Nanobody variants against a PF06133 family protein

How can a nanobody grip a set of helices on which hydrophobic side chains lie among charges and amides? Covering nonpolar surface is generally favorable, but a polar group that loses its water needs another partner. That was the problem posed by our target, a PF06133 family protein from Eubacteriales. All structures and binding changes here were computed rather than measured, and reflect how a structure prediction model rated each variant's interface.

The target sequence was: MDVIEMARQLGKEIQKDERYLDFQKARKESEENEELQKMIADFNLKRIAISQEGGKADRDEDKMQQLNEELREAYDSVMNHPAMMDFNLAKEDMDMMLQRVSAIINASADGEDPDLADYQAGGCGAGGCSGCSGCH

The starting nanobody, and the initial lead, was: ELQLVESGGGLVQAGGSLTVSCAASGFTFSDGIMHWSRQAPGKERELVATIARTGSTTYADTVKGRFTISRDNAKNTLYLQMNSLKPEDTAMYYCARLRSLYTLWLYWGQGTQVTVSG

Co-folded model of the target and the binder:
């Protein structure tokens, strides 16, 4: 089988994997959660208020400070919402699967044995931390 | 790049009706939650109505029963039907979309003005 054809088969298997399916379910539940969506909208309304006050020639620094405090509180409320926490946990599981797949592919391209390659837990490897959600 | 363009605003008499629309491009329309917000002169922007990917809707108490949010995924268009308009509904109306749960950022359109006289 051609390498590109195998990559397409891998994509199909990813979409059947429980980690992918659980992630899609958690995403949908978060997107349909009315309380969470209101909290996200409120967070963004604070961003708008900060931008509008900050763009004034005579901006009120006490108001800017208060708006920034409210923004941090709104963000924390969103991130601590149970549906958001479930989404982030499911995303972590799916990202770990993708990191393992990527590690095997990269090791193979470097001439290493694919049967021995795997993602090293606790490290980000040579690829940096951008794809390594557990490094945070 | 996601673009949101509102249209259909204008001057309408109190008690009248108006539909505003928002054309979305750059991403699949069905992948996001969308909402209408509004901002009257001198006031902060406020949430008016939301519509989830599945079609579930919410409304601010001040518009419940008078406004209806809807969307047409085939046309990538969001609508707000506004009935029984009051002078208090005068505002710039904005559509917005949450891009993803990763960033929590909304993209906003430029807005369309609705003015209710009488």
């Amino acid at each position: 089988m051609d390498v590109i054809e195998m990559a397409r088969q891998l994509g199909k298997e990813i979409q059947k994997d429980e980690r992918y399916l659980d992630f899609q379910k958690a995403r949908k539940e978060s997107e349909e959660n009315e309380e969470l969506q209101k909290m996200i909208a409120d967070f963004n309304l604070k961003r708008i208020a900060i931008s509008q006050e900050g763009g004034k020639a005579d901006r009120d620094e006490d108001k800017m400070q208060q708006l920034n405090e409210e923004l941090r509180e709104a963000y924390d409320s969103v991130m601590n919402h149970p549906a958001m926490m479930d989404f982030n946990l499911a995303k972590e599981d799916m990202d770990m699967m993708l990191q393992r797949v990527s590690a095997i592919i990269n090791a193979s391209a470097d001439g290493e044995d694919p049967d021995l390659a795997d993602y090293q837990a606790g490290g980000c490897g040579a690829g940096g931390c951008s794809g390594c959600s557990g490094c945070h | 790049e996601l673009q949101l363009v509102e249209s259909g605003g204008g001057l309408v008499q109190a008690g009248g009706s108006l539909t505003v629309s928002c054309a979305a491009s750059g991403f699949t329309f069905s992948d996001g939650i969308m909402h209408w917000s509004r901002q009257a002169p001198g006031k902060e922007r406020e949430l008016v109505a939301t519509i989830a990917r599945t079609g579930s809707t919410t409304y601010a108490d001040t518009v419940k029963g008078r406004f209806t949010i809807s969307r047409d995924n085939a046309k990538n268009t969001l609508y707000l039907q506004m009935n029984s308009l009051k002078p208090e509904d005068t505002a710039m109306y904005y559509c917005a979309r949450l891009r993803s749960l990763y960033t929590l950022w909304l993209y906003w359109g430029q807005g369309t003005q609705v003015t209710v006289s009488g």

Residues are numbered sequentially along each chain, without an antibody numbering scheme.

The first design combined p.Thr54Asn in CDR2 with p.Leu106Lys in CDR3. Binder Thr54 had no consistent target contact, whereas Leu106 lay against target Asn44 and made a backbone hydrogen bond to it. The pair was predicted to be strongly deleterious, and no reliable complex emerged. Burying a lysine charge may have been costly, although this design could not separate the two substitutions.

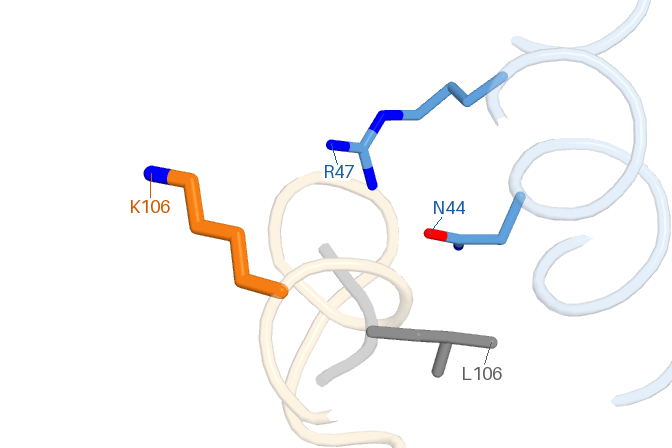
The p.Leu106Lys substitution is overlaid on the earlier pose near target Asn44 and Arg47, with the old side chain gray, the new one orange and target residues blue. Here and below, any dashes link polar atoms that lie close in one sampled model; the description keeps to bonds found in a majority of the models.

Next came p.Ile33Thr in CDR1, where the isoleucine rested on target Gln37. This was predicted to be beneficial, and the design became the current lead. Threonine kept the Gln37 contact and added a hydrogen bond to the backbone of target Glu31, while binder Leu98 lost touch with target Ile40. A small hydroxyl-bearing side chain plausibly suited these polar surroundings, at least in this background.

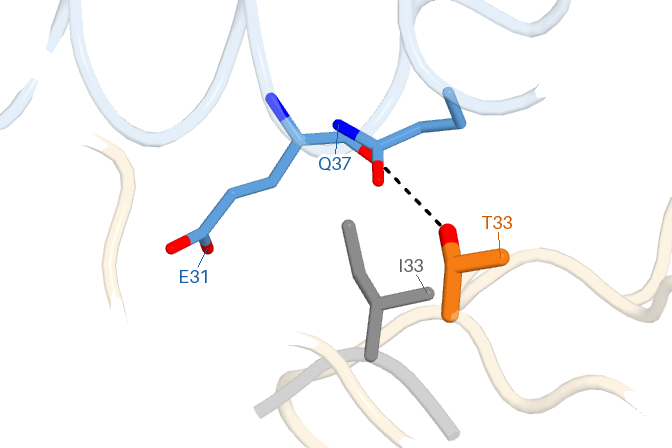
Binder p.Ile33Thr is shown with target Glu31 and Gln37.

On that lead, p.Arg53Ser in CDR2 was paired with p.Trp105Gln in CDR3. The arginine had formed a salt bridge with target Glu32, and the tryptophan had leaned on target Arg47. Together the substitutions were predicted to be beneficial, and both were carried forward. Ser53 only grazed Glu32, and Gln105 only brushed target Asn44 and Arg47. Elsewhere, however, binder His35 reached target Ala41, binder Thr50 met target Lys38, and binder Thr58 hydrogen-bonded to target Glu34. Shedding bulk may have let the nanobody settle differently, though neither substitution could be credited alone.

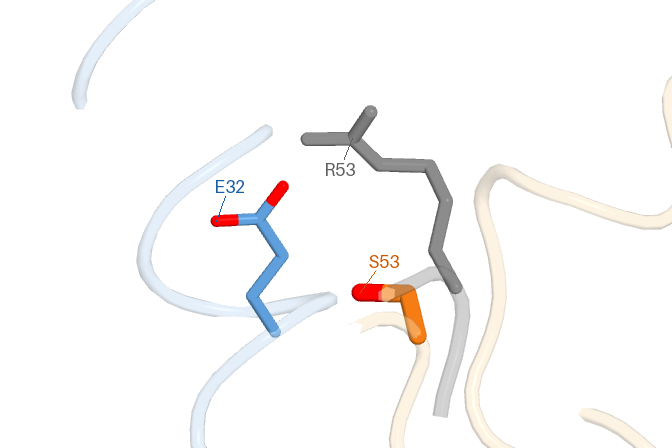
Binder p.Arg53Ser is shown beside target Glu32.

The following design, p.Thr33Ile, restored isoleucine where threonine touched target Gln37 and bonded to the Glu31 backbone. It was predicted to be neutral, so the lead kept threonine. Isoleucine contacted target Glu32, Glu34 and Gln37, and binder Ala52 met Glu34, but binder His35, Thr50 and Thr58 gave up contacts. These gains and losses may have balanced, suggesting that threonine's earlier advantage depended on the surrounding sequence.

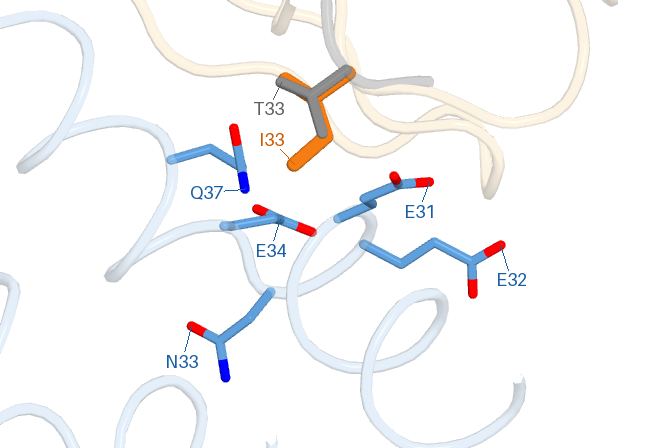
Binder p.Thr33Ile appears with target Glu31, Glu32, Asn33, Glu34 and Gln37.

In CDR2, p.Thr58Leu replaced the threonine that hydrogen-bonded to target Glu34. The predicted effect was neutral, and the lead stood. Leucine lay against target Glu34 and Lys38, while binder Thr50 lost its Lys38 contact. Even charged side chains have nonpolar stems, and covering these perhaps compensated for the missing bond.

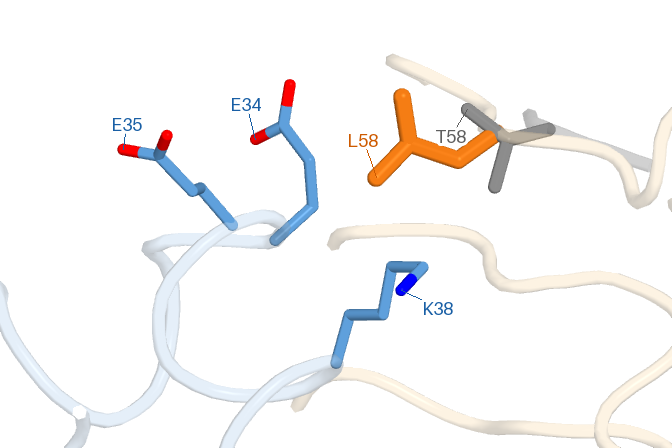
Binder p.Thr58Leu is drawn with target Glu34, Glu35 and Lys38.

Nearby, p.Ser56Arg changed another CDR2 residue that hydrogen-bonded to target Glu34. This substitution was predicted to be neutral and was not retained. Arginine lay alongside Glu34 and formed a salt bridge with it. Such bridges often gain little at a protein surface, where water already stabilizes both charges, which might explain the result.

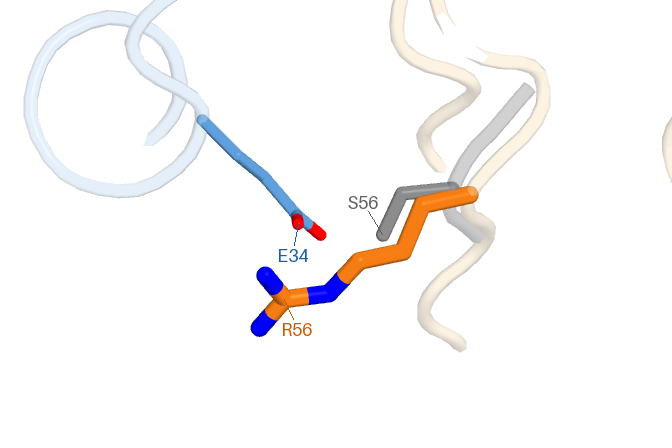
Binder p.Ser56Arg appears beside target Glu34.

With p.Thr58Ile, the threonine bonded to target Glu34 gave way to a nonpolar residue with similar branching. The design was predicted to be neutral relative to the current lead, which stayed in place. Like leucine, isoleucine contacted target Glu34 and Lys38, and binder Thr50 parted from Lys38. Apparently a hydrogen bond and nonpolar contact served about equally well here.

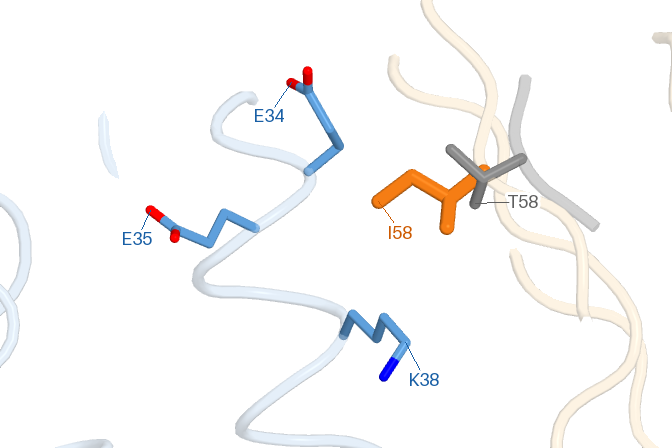
Target Glu34, Glu35 and Lys38 are shown around binder p.Thr58Ile.

In CDR3, p.Tyr102Val replaced a tyrosine that sat against target Phe87 and Lys91. The substitution was predicted to be beneficial, and this design became the current lead. Valine touched the same residues, so the contacts alone did not explain the gain. Possibly a compact hydrophobic side chain fitted more easily than a large ring bearing a hydroxyl.

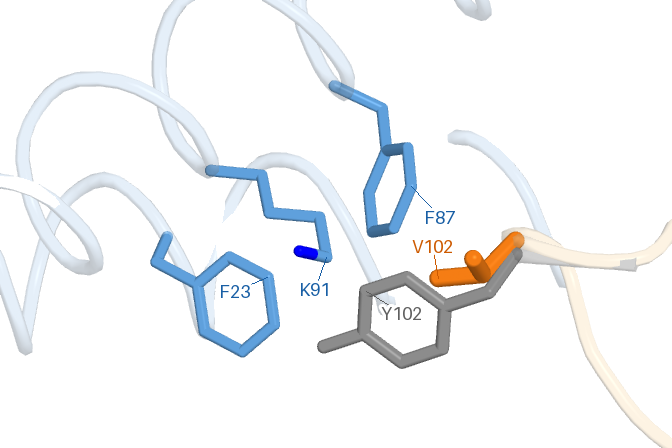
Binder p.Tyr102Val is shown with target Phe23, Phe87 and Lys91.

Then came p.Leu106Arg, at the CDR3 leucine nestled against target Ala41 and Asn44. It was predicted to be strongly deleterious and was dropped. The nanobody could not be placed with confidence, leaving no new contacts to interpret. A long, charged side chain probably fitted poorly so close to the target helix, consistent with the earlier design containing lysine here.

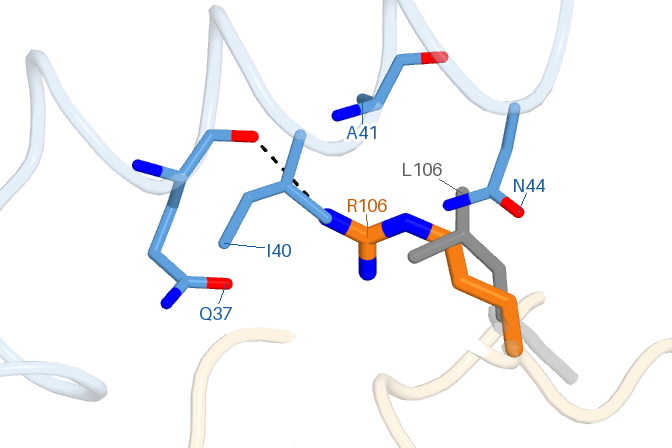
Binder p.Leu106Arg is drawn with target Gln37, Ile40, Ala41 and Asn44.

Another design joined p.Thr58Arg in CDR2 to p.Leu104Tyr in CDR3. Binder Thr58 bonded to target Glu34. Binder Leu104 sat among target Ile40, Phe43, Tyr75, Val78 and Met84, with backbone hydrogen bonds to Asn44 and Arg47. The combination was predicted to be severely deleterious, gave no trustworthy pose and was set aside. Tyrosine may have been too large and polar for that hydrophobic pocket, but a contribution from the arginine could not be excluded.

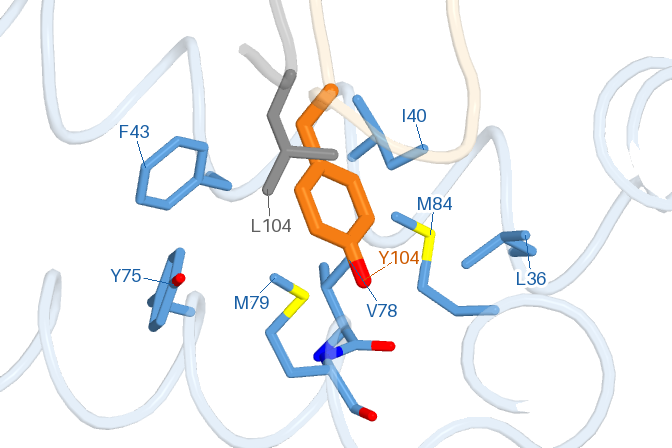
Binder p.Leu104Tyr is overlaid on the earlier pose among target Leu36, Ile40, Phe43, Tyr75, Val78, Met79 and Met84.

Back in CDR1, p.His35Gly removed a side chain that touched target Gln37 and Ala41. A strongly deleterious effect was predicted, so histidine stayed. Glycine made no lasting contact with the target. Although binder Leu47 reached Ala41, binder Glu44, Thr50 and Thr58 lost their respective interactions with target Ala49, Lys38 and Glu34. The histidine ring may therefore have both filled space and helped position the wider interface.

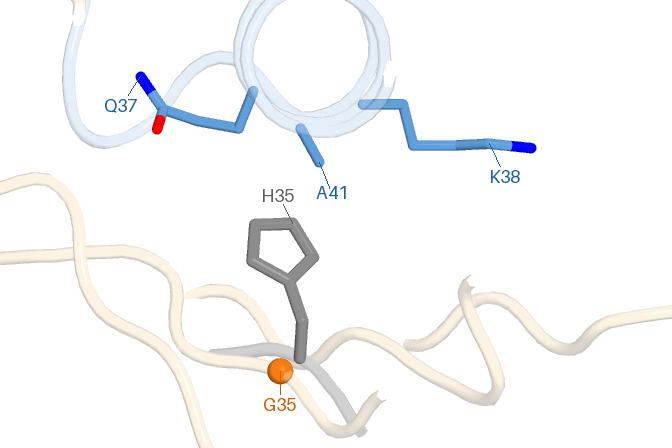
Binder p.His35Gly appears with target Gln37, Lys38 and Ala41.

The p.Val102Ile substitution added one carbon to the CDR3 valine facing target Phe87 and Lys91. It was predicted to be neutral, and the current lead kept valine. Isoleucine had the same partners, suggesting that there was room for a slightly larger aliphatic group but little to gain from it.

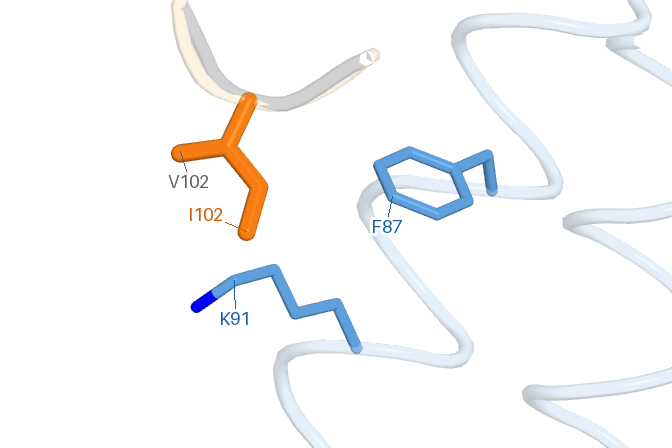
Target Phe87 and Lys91 are drawn beside binder p.Val102Ile.

In p.Leu106His, a polar ring replaced the leucine against target Ala41 and Asn44. This was predicted to be deleterious and was not adopted. Histidine touched both residues and also target Ile40. Binder Ser53 and Thr54 gained interactions with target Glu32, and binder Leu47 with Ala41, but binder His35, Thr50 and Thr58 lost those with target Gln37, Lys38 and Glu34. Accommodating the ring seemingly shifted the interface into a less favorable arrangement.

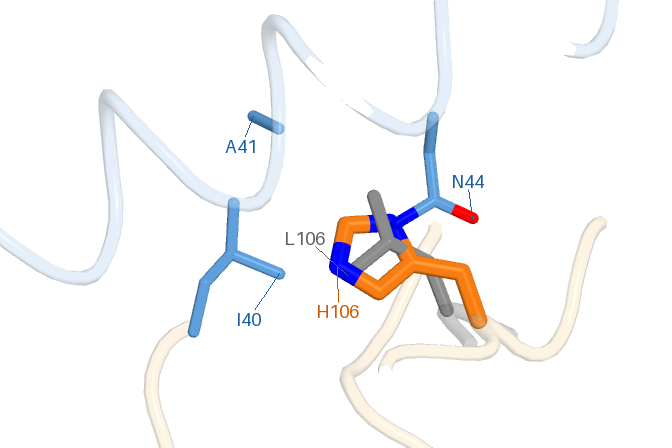
Binder p.Leu106His is shown with target Ile40, Ala41 and Asn44.

The same leucine, beside target Ala41 and Asn44, was exchanged for a small amide in p.Leu106Asn. The predicted effect was deleterious, leaving the lead unchanged. Asparagine touched Asn44 and made a backbone hydrogen bond to it, but no longer reached Ala41. Binder Thr54 met target Glu32, while binder His35, Glu44 and Thr50 lost contacts. Since asparagine is no larger than leucine, bulk alone seemed an insufficient explanation. Every replacement tried here was more polar than leucine, pointing to a preference for nonpolar contact.

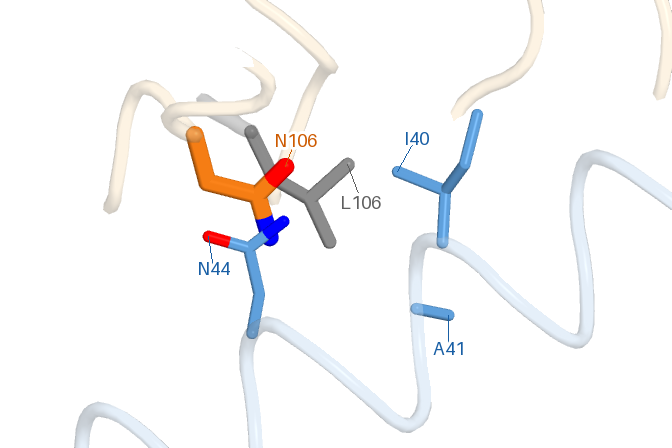
Binder p.Leu106Asn appears with target Ile40, Ala41 and Asn44.

Adjacent CDR3 residues changed together in p.Leu104Ile and p.Gln105Pro. Leucine filled the hydrophobic pocket and made backbone hydrogen bonds to target Asn44 and Arg47, which the glutamine only skimmed. The pair was predicted to be strongly deleterious, with no dependable placement on the target. Isoleucine branches closer to the backbone, while proline restricts the backbone and lacks an amide hydrogen. Either could have disturbed the loop's fit.

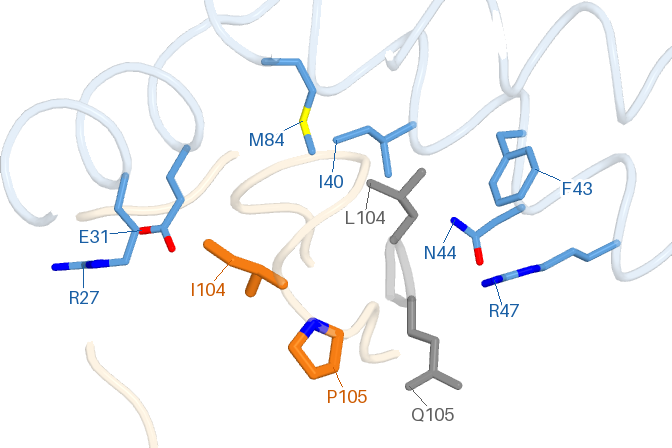
Binder p.Leu104Ile and p.Gln105Pro are overlaid on the earlier pose with target Arg27, Glu31, Ile40, Phe43, Asn44, Arg47 and Met84.

The best design overall thus carried p.Ile33Thr, p.Arg53Ser, p.Tyr102Val and p.Trp105Gln. Together they were predicted to be strongly beneficial relative to the start, and the interface was modelled with confidence.

Its sequence was: ELQLVESGGGLVQAGGSLTVSCAASGFTFSDGTMHWSRQAPGKERELVATIASTGSTTYADTVKGRFTISRDNAKNTLYLQMNSLKPEDTAMYYCARLRSLVTLQLYWGQGTQVTVSG

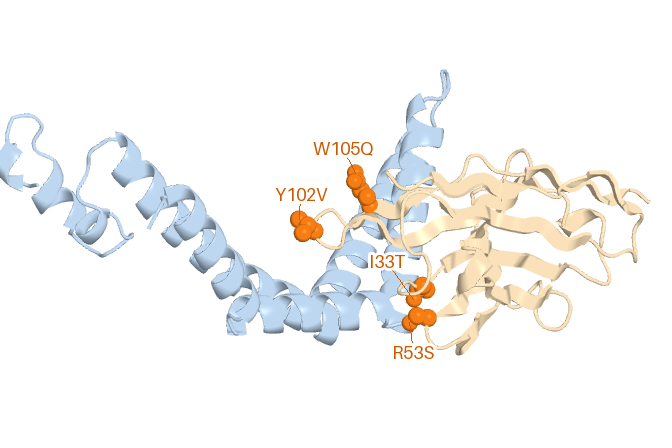
The whole final complex is shown with the target pale blue, the binder pale orange and side chains that differ from the start as orange spheres.

What, then, did this target want? The predictions favored a hydrophobic CDR3, with Leu104 in the pocket around target Phe43, Leu106 against target Ala41 and Asn44, and valine or isoleucine at 102 beside target Phe87. Backbone hydrogen bonds tied that loop to target Asn44 and Arg47, and binder His35 supplied support from CDR1. Binder Leu98 and Leu101, and framework residues including Gln39, Arg45 and Trp108, extended the interface, though they were never varied.

Near the target's glutamates there was more latitude: binder position 33 accepted threonine or isoleucine, 56 serine or arginine, and 58 threonine, leucine or isoleucine. Serine at 53 and glutamine at 105 were favored as a pair over their bulkier predecessors. The predictions argued against charged or polar residues at 106 and glycine at 35 and, on the less direct evidence of paired substitutions, against reshaping Leu104 or placing proline beside it.